Scientist: The target is phosphoglycerate mutase from unclassified Euryarchaeota: MTTLVLIRHGEIQRPTDTSNFDPAPLTDRGRSQVEGLVDHWPADPPKVLYASPLLRAIQSAQVLGDRFGLPTIINPCLREWAADATGIPQPEYVALEDRAWADLAWVPPSGESLAALGPRARSCLEAIAQAHPGETVAVVGHGTHFSVVTAELRGVRPTEEYKASIGFAHAAILASGSSLRLVRDFARYGPAV

The starting design is a 63-residue minibinder: MEYILLNLPDLFFDIGGRYEIKIVEDDDGKTYKIKIINKKTGSYTEFYFIYDESKNQFILIKK

Modelled complex:
């Protein structure tokens, strides 16, 4: 049985003039949030560390890697969902995001549907678990990505409300035997910062 | 360098051109340093990676 600890990245320094957050770095507070998780780690120490290719996930994973003495394996399938990949202004992005949550199969003009995210997210985590039998694996990723796969494991429709409940540096625990299973839903383990 | 860039996951794109990205091969011929520079502030983030050909994986390491 493989244990996956899913971690949403820490708080980022958001640009004000674009919805494109891919290059946005962690804030000092974001780094502290991840340090708090490591100090109150909710499972066995990880033997393997994966991260999304986005900077916020990489920087969060560096905190874990420094503390656990692990390299970070970059896995593109952990990349966050986006309603738009071209960097439109925030109000326009929010409108596309609202429509995507209202109709999971709707494909945004320059983005991905939430329905398409589901299989990508599930296959991604299954492959990671299969590659590391009997180990504890830390997986640093994103709110929307994790919310969709976790809702599926709970047998419920993904919702924006549940996605919004997953805070920075929150962690969930999955177990992989014959299939993935949610053991503990997302929660904060460090002090509030 | 070009091979690494073509196979590196697109970690950073910035439609407004706010960041400069530099990748330099280290003296050991297998480690690469990537530096991401905020053009407005001059601040930067850097990390080291290797490419594991046998697994087709990019691995960030500490130097």
């Amino acid at each position: 049985m493989t244990t996956l600890v899913l971690i949403r990245h820490g708080e980022i320094q958001r640009p004000t003039d674009t919805s494109n957050f891919d290059p946005a770095p962690l804030t000092d507070r974001g780094r502290s949030q991840v340090e708090g998780l490591v100090d109150h780690w909710p499972a066995d120490p990880p033997k393997v560390l994966y991260a999304s290719p986005l900077l916020r996930a990489i920087q969060s994973a560096q905190v874990l890697g420094d503390r656990f003495g692990l390299p970070t394996i970059i896995n593109p399938c952990l990349r966050e969902w986006a309603a738009d990949a071209t960097g439109i202004p925030q109000p326009e992005y929010v409108a596309l995001e609202d429509r995507a949550w209202a109709d999971l199969a709707w494909v945004p003009p320059s983005g991905e549907s939430l329905a398409a995210l589901g299989p990508r997210a599930r296959s991604c985590l299954e492959a990671i678990a299969q590659a590391h039998p009997g180990e504890t694996v830390a997986v640093v990723g994103h709110g929307t990505h994790f919310s969709v796969v976790t809702a599926e494991l709970r047998g419920v429709r993904p919702t924006e409300e549940y996605k919004a409940s997953i805070g920075f540096a929150h962690a969930a625990i999955l177990a992989s035997g014959s299939s993935l299973r949610l053991v503990r839903d997302f929660a904060r383990y460090g002090p509030a910062v | 360098m070009e091979y690494i860039l073509l196979n590196l996951p697109d970690l950073f794109f910035d439609i407004g051109g706010r960041y400069e990205i530099k990748i330099v091969e280290d003296d050991d011929g297998k480690t690469y340093k990537i530096k991401i520079i905020n053009k407005k502030t001059g601040s930067y983030t850097e990390f080291y990676f290797i490419y594991d050909e046998s697994k087709n994986q990019f691995i960030l390491i500490k130097k």

Where does it sit?

Colleague: Its fourth strand pairs with the target strand at T72 to I74, while its helix and nearby side chains cover target P53, L55 and I58. A binder loop reaches toward target N20 and P23. The structures are computed, so every effect on binding is a prediction rather than a measurement.

Scientist: Take I15->L + Q57->M + L60->Q + I61->W. Binder I15 touches target T86, Q57 touches I73, and I61 has no steady partner. L60 lies against target I58, T72 and I74. Does this weaken or strengthen the association?

Colleague: It weakens it greatly in the prediction. No reliable pose emerges, so there are no contacts to read. Three mutations crowd the pairing strand and its end, which may disturb it.

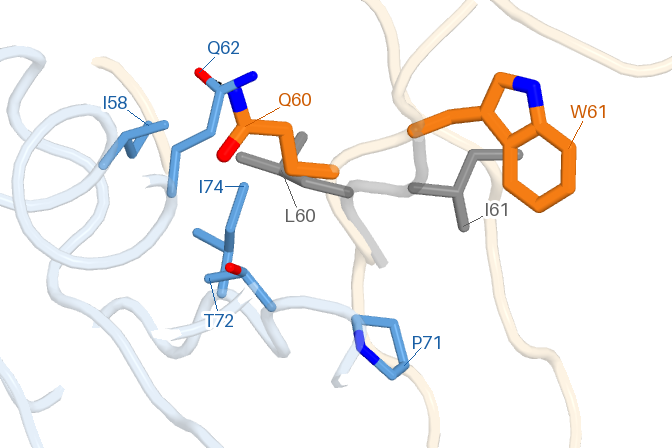
L60->Q and I61->W near target I58, Q62, T72 and I74, with old side chains gray, new ones orange and target residues blue. Dashes in these pictures mark polar contacts in a single prediction; the text goes by what most predictions agree on, which may be fewer bonds.

Scientist: In F47->L + L60->N, the third-strand F47 rests on target L55 and I58, and L60 is as before. Is binding improved, impaired or maintained?

Colleague: Likely improved, and this becomes the baseline. L47 keeps both partners. N60 retains target I58 and the backbone bond to T72, and its amide hydrogen-bonds to Q62. Binder F49 also settles onto target I58 and I74. Smaller side chains may allow a closer fit, but neither mutation is isolated.

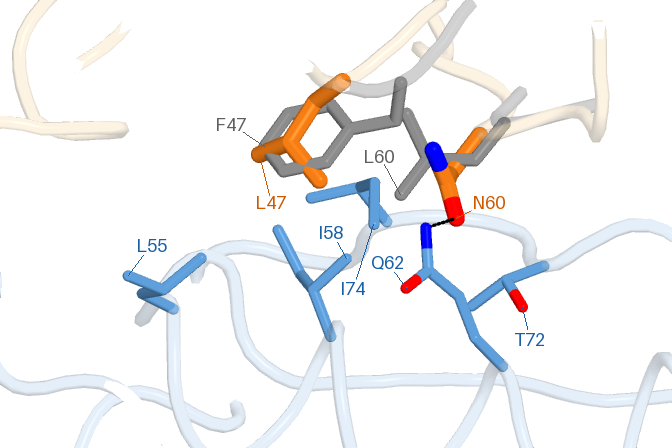
L60->N and F47->L beside target L55, I58, Q62, T72 and I74.

Scientist: With D14->K + S43->Q, the loop's D14 grazes target N20, while S43 has no stable contact. Which way does affinity shift?

Colleague: Neither way; it is likely unchanged, so the baseline stays. K14 reaches target N20 and A85 and forms a salt bridge with D22, while binder R18 loses target T18. An exposed charge pair may gain little over contact with water.

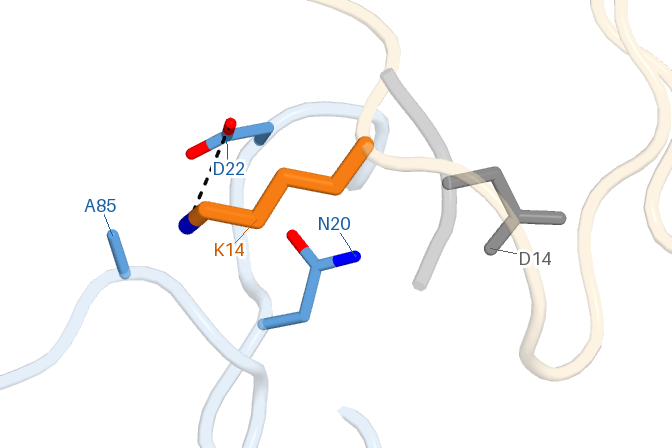
D14->K with target N20, D22 and A85.

Scientist: Consider N7->T + P9->S + S43->Q + F58->W. Only F58 holds the target in this baseline, through packing and a backbone bond at I74. What is the impact on binding strength?

Colleague: Predicted strength increases, and all four carry forward. W58 keeps both interactions, and binder D14 now touches target P23. The larger ring or removing proline from the helix could help, but the contacts don't settle it.

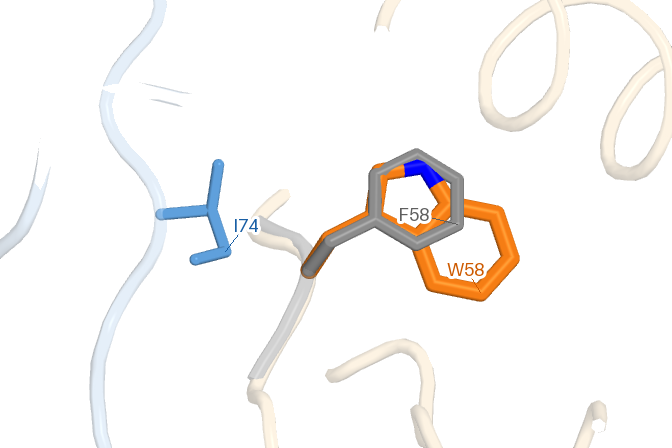
F58->W next to target I74.

Scientist: For I15->V + R18->Y + T45->I, I15 touches target T86, R18 meets T18 and salt-bridges D17, and T45 brushes L55 and Q59. Better binder or worse?

Colleague: Comparable, as modelled, so nothing is kept. V15 moves to target N20 and P23, Y18 to P15, and I45 to P25. The new packing may merely offset the lost contacts.

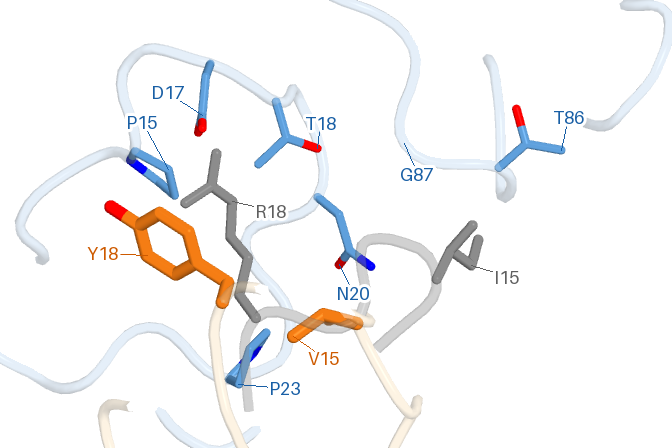
R18->Y and I15->V among target P15, D17, N20, P23 and T86.

Scientist: In D10->L + D14->K + I34->V, the helix's D10 skims target R79, D14 touches P23, and I34 has no partner. Weaker or stronger association?

Colleague: Stronger, by prediction, giving a new baseline. K14 salt-bridges target D22, contacts A85 and makes a backbone bond to N20. Binder F13 gains target R79 and I15 trades T86 for D22 and P23, though W58 stops packing against I74. L10 and V34 make no lasting contact. Since K14 brought no gain earlier, its companions or the changed background probably matter.

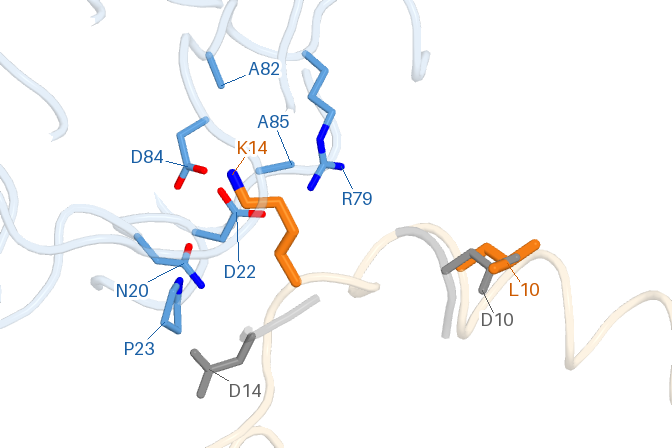
D14->K and D10->L near target N20, D22, P23, R79 and A85.

Scientist: What of F12->M + F13->G + I61->L? F13 lies on target R79, while F12 and I61 only graze P53 and P71, respectively. Does binding improve, suffer or hold?

Colleague: It likely suffers, so the baseline stands. All three new residues make only glancing contact. Binder I15 loses target D22 and P23, and L11 slides from I74 to P76. Glycine may leave the loop too flexible.

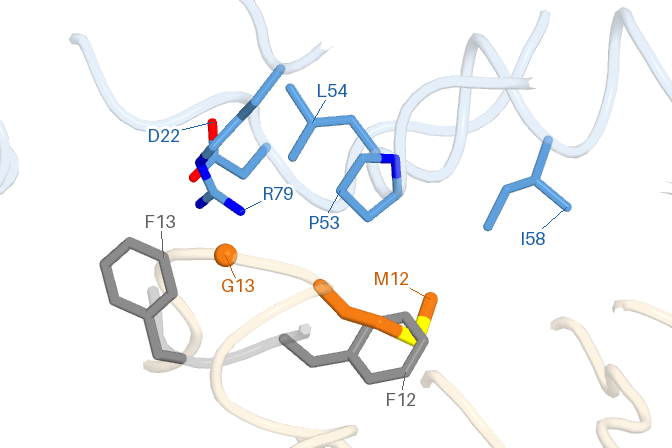
F12->M and F13->G with target D22, P53, L54, I58 and R79.

Scientist: F13->E + K14->S replaces the ring on target R79 and the lysine paired with D22. Does affinity rise or fall?

Colleague: It likely stays level, and the baseline remains. E13 finds no steady partner, but S14 keeps the backbone bond to target N20 and hydrogen-bonds to D22 and R79. A small hydroxyl may compensate, so neither ring nor salt bridge seems essential.

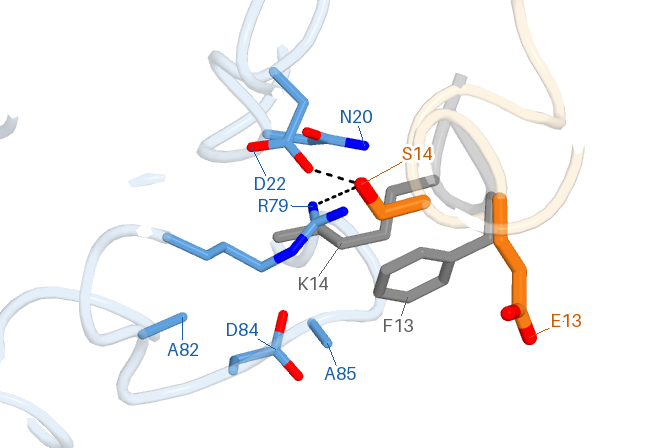
K14->S and F13->E near target N20, D22 and R79.

Scientist: In R18->D + N60->L, R18 pairs with target D17, and N60 touches I58 and I74 and bonds to Q62 and T72. What happens to binding strength?

Colleague: It is predicted to be unaffected, and neither is adopted. D18 loses the salt bridge. L60 keeps the backbone bond to target T72 and rests against I58, Q62 and T72. Packing can apparently replace the amide's hydrogen bond.

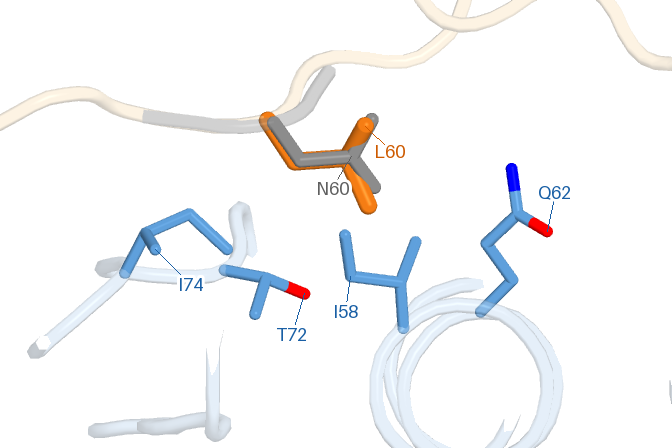
N60->L beside target I58, Q62, T72 and I74.

Scientist: With I15->L + I36->M, I15 sits on target D22 and P23, and the second-strand I36 brushes L55. Is the mutant better or worse?

Colleague: Worse in the prediction, so it is dropped. Both keep their partners, though binder F13 leaves target R79. Losing isoleucine's branching near the backbone might alter the loop or strand; the contacts explain little.

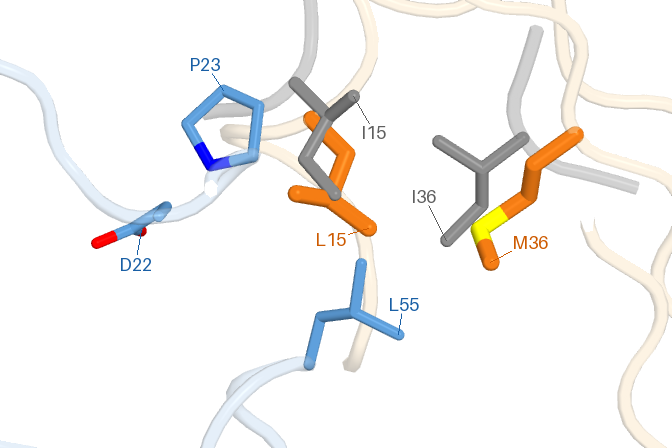
I15->L and I36->M with target D22, P23 and L55.

Scientist: K14->R + R18->A changes both residues that form salt bridges here, to target D22 and D17 respectively. Does that weaken or strengthen the association?

Colleague: It is expected to strengthen it, and becomes the baseline. R14 keeps target N20, D22 and A85 despite approaching the like-charged R79, while A18 gives up D17. Arginine's broad charged group may suit D22, but the credit can't be divided.

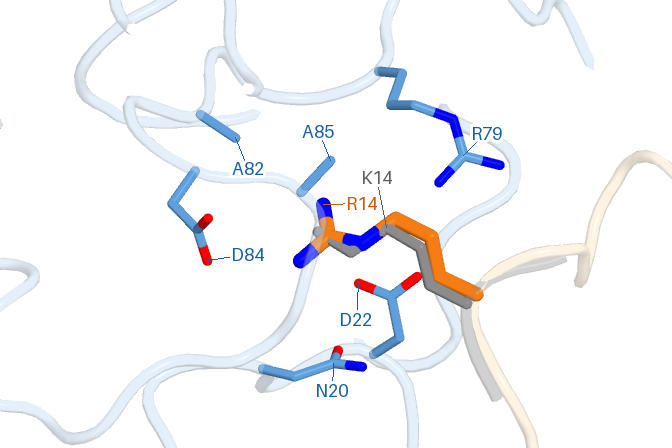
K14->R among target N20, D22, R79 and A85.

Scientist: L6->K + L8->M changes two helix leucines without steady target contacts. Is binding improved, impaired or maintained?

Colleague: Likely impaired severely, so the baseline holds. Neither new residue engages the target, yet binder R14 loses its N20 bond and D22 packing, F13 leaves R79, and F12 moves onto P53 and I58. The leucines may hold the helix in position.

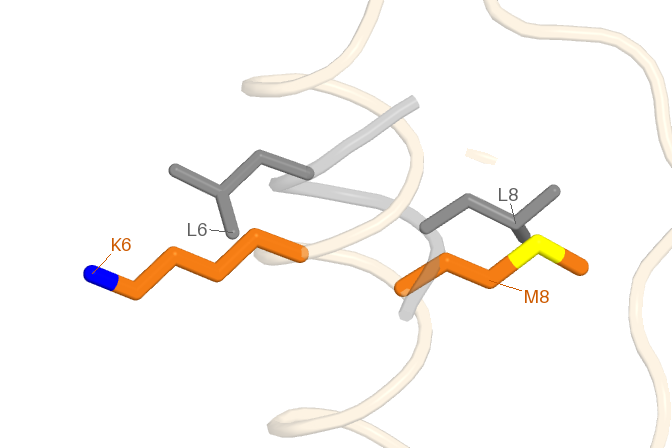
L6->K and L8->M, with no target residue close enough to show.

Scientist: In L8->M + I37->T, both old residues lack target partners, I37 being on the second strand. Which direction does affinity take?

Colleague: Likely downward, and the mutant is set aside. Binder L11 again gains target P76, as it did in the last mutant, and now loses I74. F13 loses R79 and I15 loses D22. This suggests an indirect shift of helix and loop.

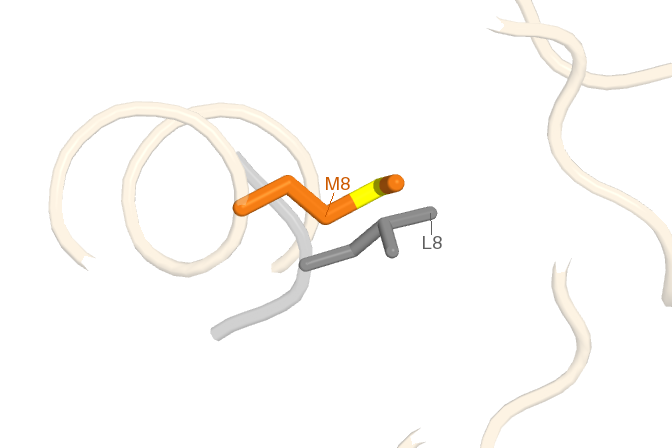
L8->M, with no target residue within drawing range.

Scientist: Take L10->F + L11->A + F49->E + I61->T. L11 packs against target P53 and I74, its backbone bonding to R79, and F49 also covers I74. L10 and I61 just graze R79 and P71. What is the impact?

Colleague: Predicted binding strength decreases sharply, with no dependable pose, so the baseline stays. Shrinking L11 and charging position 49 plausibly strips the hydrophobic cover from target I74, though no single mutation can be blamed.

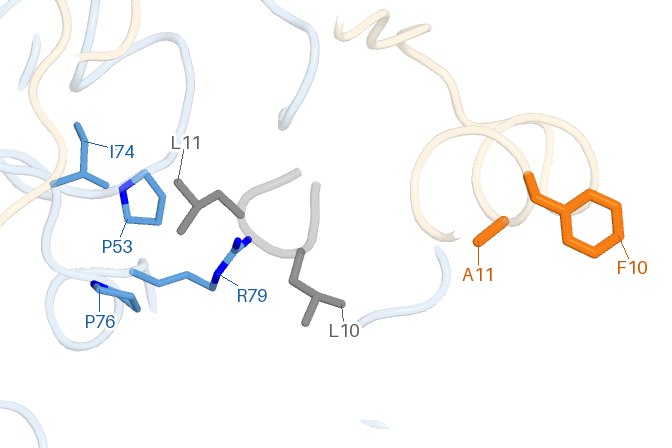
L11->A and L10->F overlaid on the baseline pose, near target P53, I74, P76 and R79.

Scientist: For L8->M + I15->L, L8 has no partner and I15 touches target D22. A better binder or a worse one?

Colleague: A worse one, as computed, and it isn't kept. L15 only brushes target N20, while binder F12 shifts onto P53 and I58 and F13 leaves R79. Every mutant carrying M8 or L15 fares worse, which casts suspicion on both without isolating either.

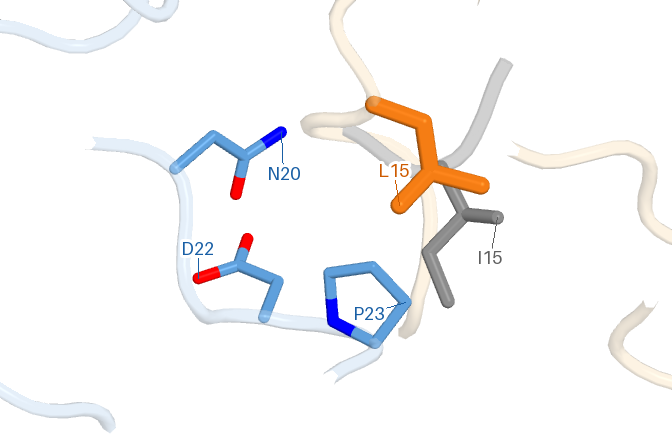
I15->L near target N20, D22 and P23.

Scientist: Which design is best overall?

Colleague: The baseline set by K14->R + R18->A, predicted to bind far better than the start, with a confidently modelled interface: MEYILLTLSLLFFRIGGAYEIKIVEDDDGKTYKVKIINKKTGQYTELYFIYDESKNQWINIKK

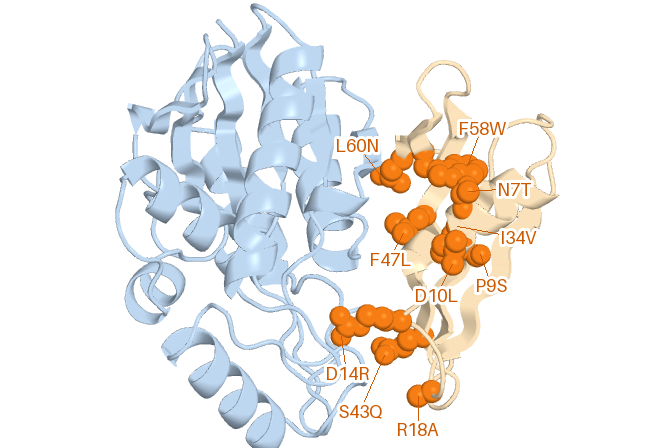
The final complex, with the target pale blue, the binder pale orange and side chains that differ from the start as orange spheres.

Scientist: What does this target want from a binder?

Colleague: The predictions favor backbone pairing from binder positions 58 and 60 to target I74 and T72, with K62 reaching target D66. They favor hydrophobic L11, L47 and F49 over target P53, L55, I58 and I74. Position 60 accepts asparagine or leucine. Position 14 suits a hydrogen-bond donor for target D22, with arginine in the best design, while the salt bridge from position 18 appears dispensable.

All the losses come from combined mutations, but they argue against shrinking L11, charging position 49, or putting glycine at 13 or leucine at 15. They also favor keeping L6 and L8, even though neither holds the target directly.